The target is an SRPBCC family protein from Pseudomonas.

Target sequence: MTNAYASIKIDVDADQIWQLMGGFGSLPDWLPFVVESQLSEGGRVRHLKDIEGNVIIERLLSFNEAEKSYRYTIIEGPAPIKDYDSTLRVLTDVSGKSAKVEWFCTFTATHISQAEAESLFTQFYQDGLTALKQAVEAR

Starting nanobody, numbered sequentially along the chain: QVQLVESGGGLVQAGGSLRLSCAASGFTVSGRGPAWYRQAPGKEREWVAAIESRDGSLKYADSVKGRFTISRDNAKNTVYLQMNSLKPEDTAVYYCYVVRWAEYWGQGTQVTVSA

Structure prediction before any mutation:
């Protein structure tokens, strides 16, 4: 079992972050790695195309508007992993003026070491959260 | 348009040496953990060697330790496998493997070691 975790502080309120991040189809609006997203199955599945032209299909496992959190898995994708379970969520800090966004997962690596896979996904999440911060703050 | 092209395979006598090359295009190998796999007839594809991207350390399967060396040349965007003291059991198709986010495999190059 391999895991990855990243977080970032964004100096806007959690609702502003969630408006951009919280739509299951919204990855292309803030994550440069994803260039297309199309929903199916009533919005529970997202069909993604990444910047390298690969197809990624992900299924929503849970969605909590009040907690500003969603959890998802990969049905189909080109990464050397299986059993991917990932959470993206926003936590309001005590001031109410900024928020912390967390992105974390568990999975099994298939063709790379556990340490290599953890590093790869941690870096991917860190870069993605940096892009989210920039996109939210530019509004 | 990520591509991996292996070369350097061939027929060699036991005890001999070969150097495999894997030229990459459409991405850079400098920040990624490249690896070599091999598949002998009737067997599953097995890991041979890797460069760990997190710290640059070199890892080898026990069956090749001390005989094979993985390396890379970032200026040429190429990964190498130097194979010394070759044995008939090293006979296989050798595959270059890289991962950025997605995994990519080369088409493979045949290595045949005769007794």
């Amino acid at each position: 079992m391999t895991n990855a975790y990243a977080s970032i502080k964004i100096d806007v309120d959690a609702d502003q972050i969630w408006q951009l991040m919280g739509g299951f189809g919204s990855l292309p609006d803030w994550l440069p790695f994803v260039v297309e997203s199309q929903l199916s199955e009533g919005g529970r599945v997202r069909h993604l195309k990444d910047i390298e032209g690969n197809v990624i299909i992900e299924r929503l496992l849970s969605f909590n508007e009040a907690e500003k959190s969603y959890r998802y898995t990969i049905i189909e994708g080109p990464a050397p992993i299986k059993d991917y379970d990932s959470t993206l969520r926003v936590l309001t800090d005590v001031s109410g003026k900024s928020a912390k966004v967390e992105w974390f997962c568990t999975f099994t690596a298939t063709h790379i070491s556990q340490a290599e896979a953890e590093s790869l996904f941690t870096q991917f999440y860190q870069d993605g959260l940096t892009a989210l911060k920039q996109a939210v703050e530019a509004r | 348009q990520v591509q991996l092209v292996e070369s350097g395979g061939g027929l060699v006598q036991a005890g001999g040496s070969l150097r495999l090359s894997c030229a990459a295009s459409g991405f850079t190998v400098s920040g990624r953990g490249p690896a070599w796999y091999r598949q002998a007839p009737g067997k599953e594809r097995e890991w041979v060697a890797a460069i760990e991207s997190r710290d640059g350390s070199l890892k080898y399967a026990d069956s090749v330790k001390g005989r094979f060396t993985i390396s890379r040349d970032n200026a040429k965007n190429t990964v190498y496998l130097q194979m010394n003291s070759l044995k008939p059991e090293d006979t296989a198709v050798y595959y270059c493997y890289v991962v950025r986010w997605a995994e990519y495999w080369g088409q493979g190059t045949q290595v045949t070691v005769s007794a």

All structures and binding changes here are computer predictions, and none has been measured.

## Candidate 1: W101Y

Trp101 in the binder's CDR3 sits against the target's Phe33, Ile56, Ala79, Phe121 and Phe124. With tyrosine there, computed binding goes up, and this candidate becomes the incumbent. Tyr101 keeps all those partners and adds the target's Pro78, so the smaller ring probably fits this hydrophobic pocket more comfortably.

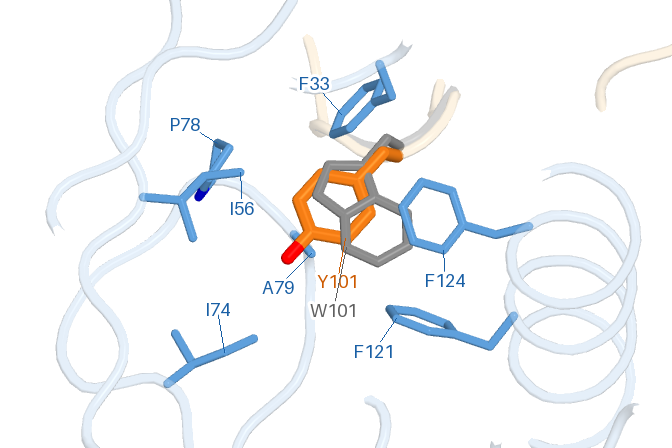
W101Y beside target Phe33, Ile56, Pro78, Ala79, Phe121 and Phe124, with the old side chain gray, the new one orange and target residues blue. Throughout, dashed lines are the polar contacts of just the one model drawn; the text follows the consensus of the predictions, so the two can differ.

## Candidate 2: E52L

The binder's Glu52, in CDR2, hydrogen-bonds to target Ser113 and rests against target Glu116, despite their like charges. Leucine leaves computed binding about level, so the incumbent stays. Leu52 still packs on Glu116 but cannot make the hydrogen bond. Relief from charge repulsion may offset that loss.

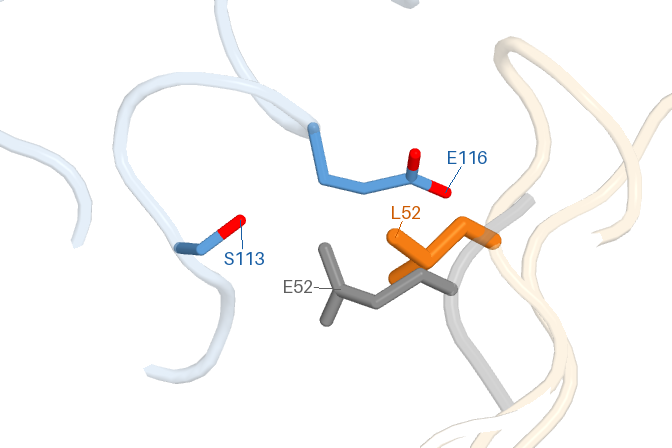
E52L with target Ser113 and Glu116.

## Candidate 3: R100F

Arg100 in CDR3 forms a salt bridge with the target's own Glu52. Computed binding goes down when phenylalanine replaces it. Phe100 finds target Leu120, and the binder's Arg32 takes over the salt bridge, but that evidently does not compensate. A flexible, positive side chain may suit this acidic surface better.

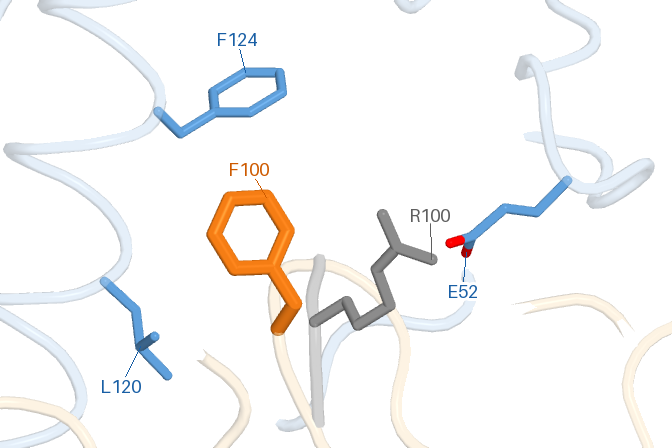
R100F with target Glu52, Leu120 and Phe124.

## Candidate 4: E52V

This mutation puts valine in place of the binder's Glu52, the partner of target Ser113 and Glu116. Computed binding goes down. Val52 makes no hydrogen bond and only grazes Glu116. Since leucine is tolerated, the likely problem is valine's shorter reach.

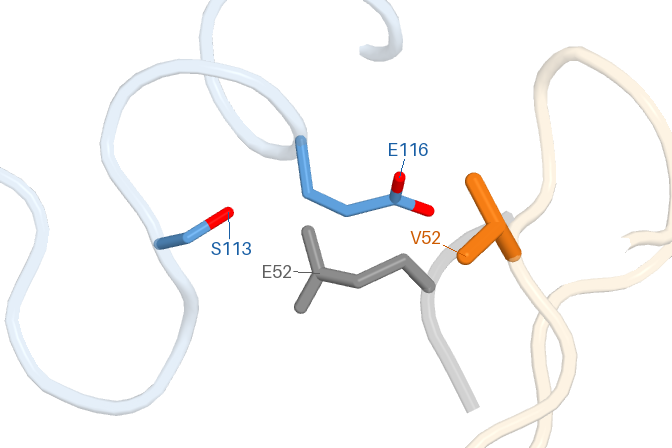
E52V with target Ser113 and Glu116.

## Candidate 5: Y104W

Tyr104 in CDR3 hydrogen-bonds to the target's Glu52 and Asn54. Swapping in tryptophan sends computed binding down. Trp104 lies against Asn54 but makes neither bond, which suggests that the placement of the tyrosine hydroxyl matters more than ring area.

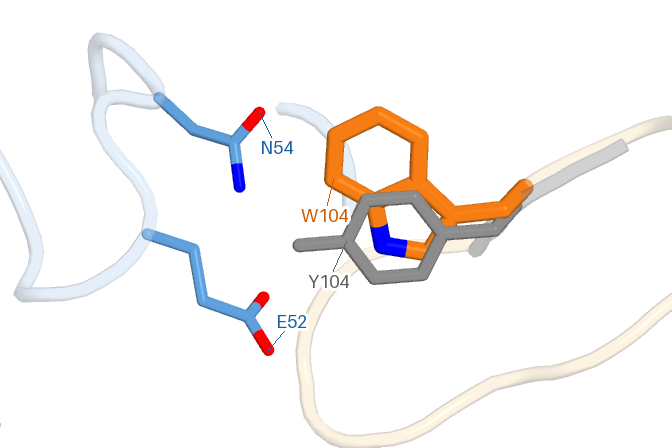
Y104W with target Glu52 and Asn54.

## Candidate 6: Y97F

The binder's Tyr97, at the base of CDR3, leans on target His111 and Ile112. Without its hydroxyl, computed binding goes down. Phe97 keeps both contacts, yet the binder's Tyr101 loses touch with target Ile56, Pro78 and Ala79. The cost may come from a shift in how the loop sits.

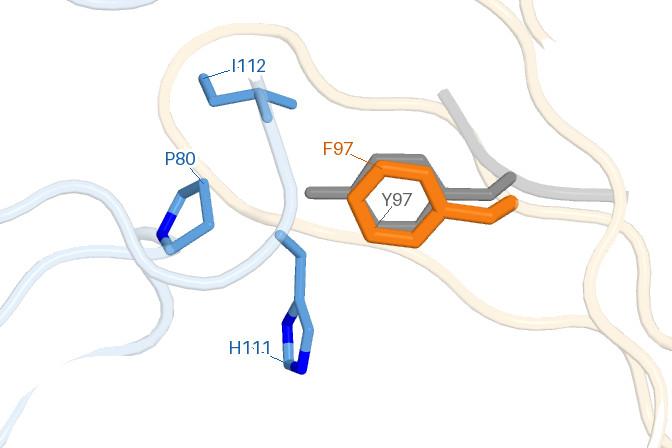
Y97F with target Pro80, His111 and Ile112.

## Candidate 7: Y97N

Here asparagine replaces the same binder ring that covers target His111 and Ile112. Computed binding goes down sharply. Asn97 has no lasting contact with the target, and CDR2 loses its hydrogen bond to target Ser113 and its contact with Ala115. A small polar side chain apparently cannot fill the space and support the neighboring interface.

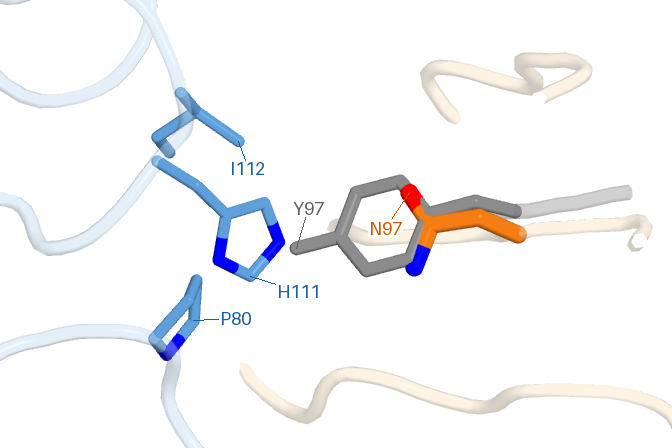
Y97N with target Pro80, His111 and Ile112.

## Candidate 8: S53P

Ser53 in CDR2 hydrogen-bonds to target Glu116 through both backbone and side chain. With proline, computed binding goes down. Pro53 merely rests on Glu116, and the binder's Glu52 loses its bond to target Ser113. Proline has neither a backbone NH nor a hydroxyl to offer a carboxylate, which probably explains the drop.

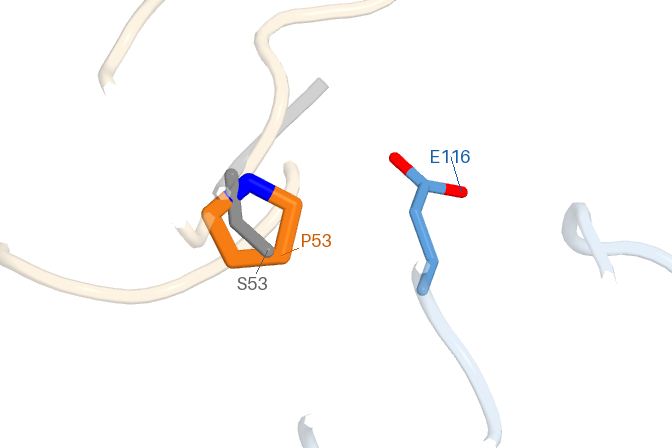
S53P with target Glu116.

## Candidate 9: P34L

Pro34, in the binder's CDR1, has no consistent contact with the target. On changing it to leucine, computed binding goes up by a large margin, giving a new incumbent that carries both W101Y and P34L.

Leu34 makes no steady contact either. Elsewhere, the binder's Arg32 replaces Arg100 in the salt bridge to target Glu52, and its Val99 reaches target Leu120. Those shifts also appear with E52L, without a gain, so contacts alone do not explain the result. Leucine may improve the nanobody's internal packing, or release a backbone constraint imposed by proline.

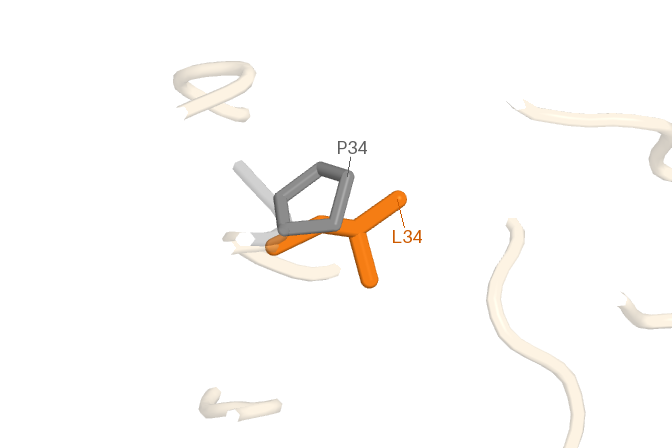
P34L, with no target residue close enough to be drawn.

## Candidate 10: Y101F

The binder's Tyr101 occupies the pocket formed by target Phe33, Ile56, Pro78, Ala79, Phe121 and Phe124. Phenylalanine takes computed binding down from the new incumbent's level. Phe101 touches the same residues, so the hydroxyl seems to contribute something, although no specific partner for it is evident.

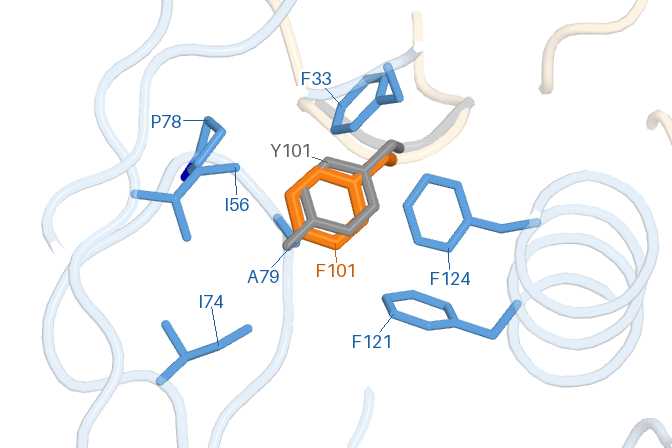
Y101F among target Phe33, Ile56, Pro78, Ala79, Phe121 and Phe124.

## Candidate 11: Y97F

Binder Tyr97, still against target His111 and Ile112, again becomes phenylalanine, now with Leu34 present. Computed binding is essentially unchanged, and the incumbent stays. Phe97 holds both contacts, and this time the binder's Tyr101 keeps its own. The ring appears to do most of the work, while the hydroxyl's value depends on the rest of the design.

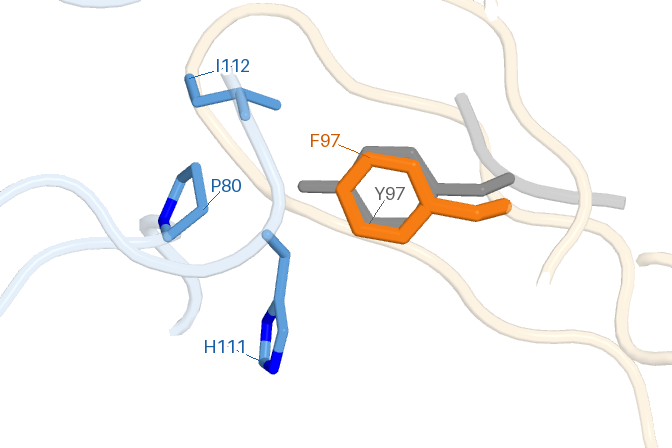
Y97F in the Leu34 design, with target Pro80, His111 and Ile112.

## Candidate 12: E52G

Glycine removes the binder's Glu52 side chain, which meets target Ser113 and Glu116. Computed binding goes down steeply. The prediction settles on no reliable binding arrangement, so new contacts cannot be assigned. Together with the leucine and valine results, this suggests a need for enough side chain to reach the target, though glycine may also loosen CDR2.

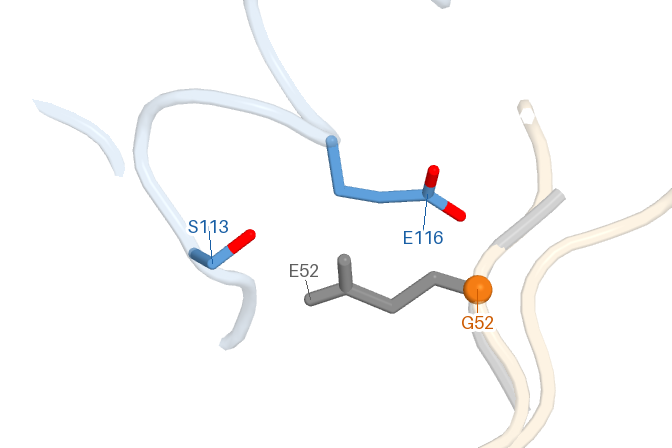
E52G laid onto the incumbent's pose, with target Ser113 and Glu116.

## Candidate 13: Y101W

This mutation restores tryptophan where the binder's Tyr101 fills the target's hydrophobic pocket. Computed binding goes down, consistent with the first candidate. Trp101 keeps target Phe33, Phe121 and Phe124 and gains Ile74, but gives up Ile56, Pro78 and Ala79. The binder's Val99 also leaves target Leu120. The larger ring probably has to sit differently, at the expense of the loop's fit.

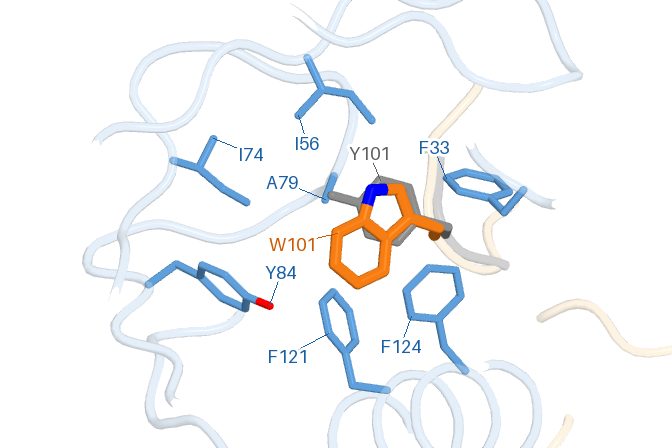
Y101W among target Phe33, Ile56, Ile74, Ala79, Phe121 and Phe124.

## Candidate 14: E103S

Glu103 in CDR3 makes a backbone-to-backbone hydrogen bond with target Pro78, packs on Pro80 and hydrogen-bonds to His111. Serine brings computed binding down. Ser103 retains the Pro78 and Pro80 contacts and even adds a bond to the Pro78 backbone, but it misses His111. Other CDR3 residues lose contact with target Ile56, Ile112 and Leu120, so glutamate's longer reach may help anchor the whole loop.

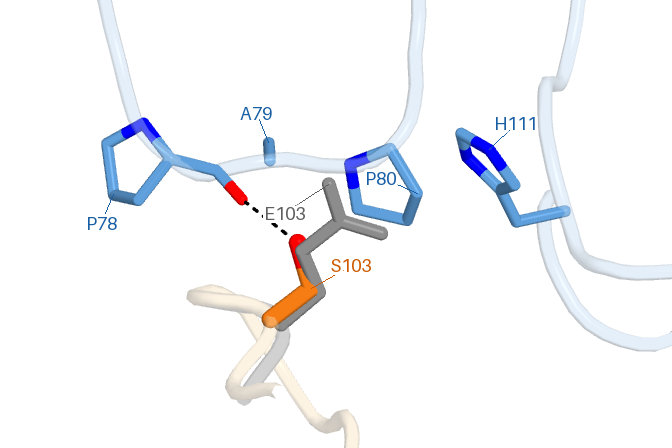
E103S with target Pro78, Ala79, Pro80 and His111.

## Candidate 15: Y97I

Isoleucine takes the place of the binder's Tyr97 against target His111 and Ile112. Computed binding goes down. Ile97 only brushes His111, while the binder's Val99 picks up Ile112. Hydrophobicity alone seems insufficient, as the branched side chain lacks a ring's reach and flat face.

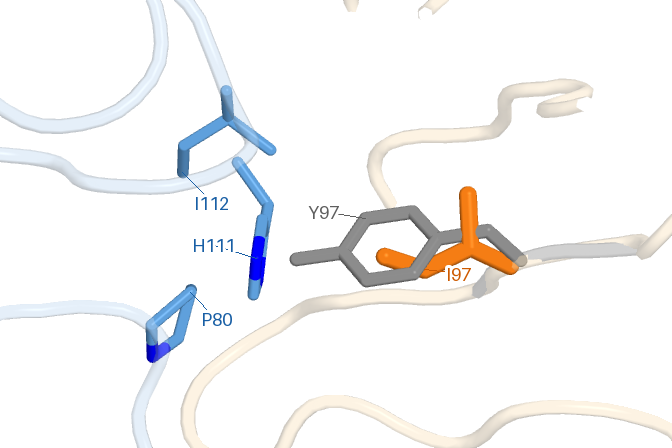
Y97I with target Pro80, His111 and Ile112.

## What the predictions favor

The best design is candidate 9, carrying P34L and W101Y, with computed binding far above the start and a confidently predicted interface.

Final sequence: QVQLVESGGGLVQAGGSLRLSCAASGFTVSGRGLAWYRQAPGKEREWVAAIESRDGSLKYADSVKGRFTISRDNAKNTVYLQMNSLKPEDTAVYYCYVVRYAEYWGQGTQVTVSA

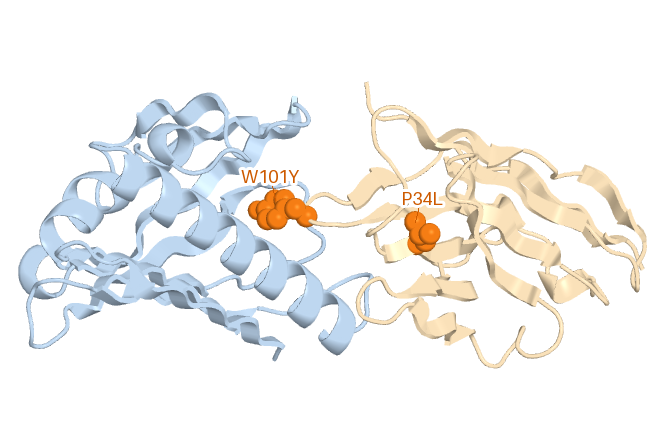
The final complex, with the target pale blue, the binder pale orange and the side chains that differ from the start as orange spheres.

CDR3 carries much of the interface. The predictions favor tyrosine at binder position 101, over both tryptophan and phenylalanine, for the pocket around target Phe33, Phe121 and Phe124. Position 97 needs an aromatic ring against target His111 and Ile112, with tyrosine the more dependable choice. Around these, keep the binder's Glu103 for target His111 and Tyr104 for target Glu52 and Asn54. In the final model, binder Arg32 and Arg100 pair with target Glu52 and Asp127, respectively.

In CDR2, the predictions favor a side chain as long as glutamate or leucine at 52, and hydrogen-bond donors at 53 for target Glu116. Behind the interface, leucine is strongly preferred to proline at binder position 34.

Avoid shortening binder residues 52 or 103, removing the ring at 97, or placing proline at 53. Extra aromatic surface at 100 or 104 is also disfavored, probably because it displaces polar groups that this target can use.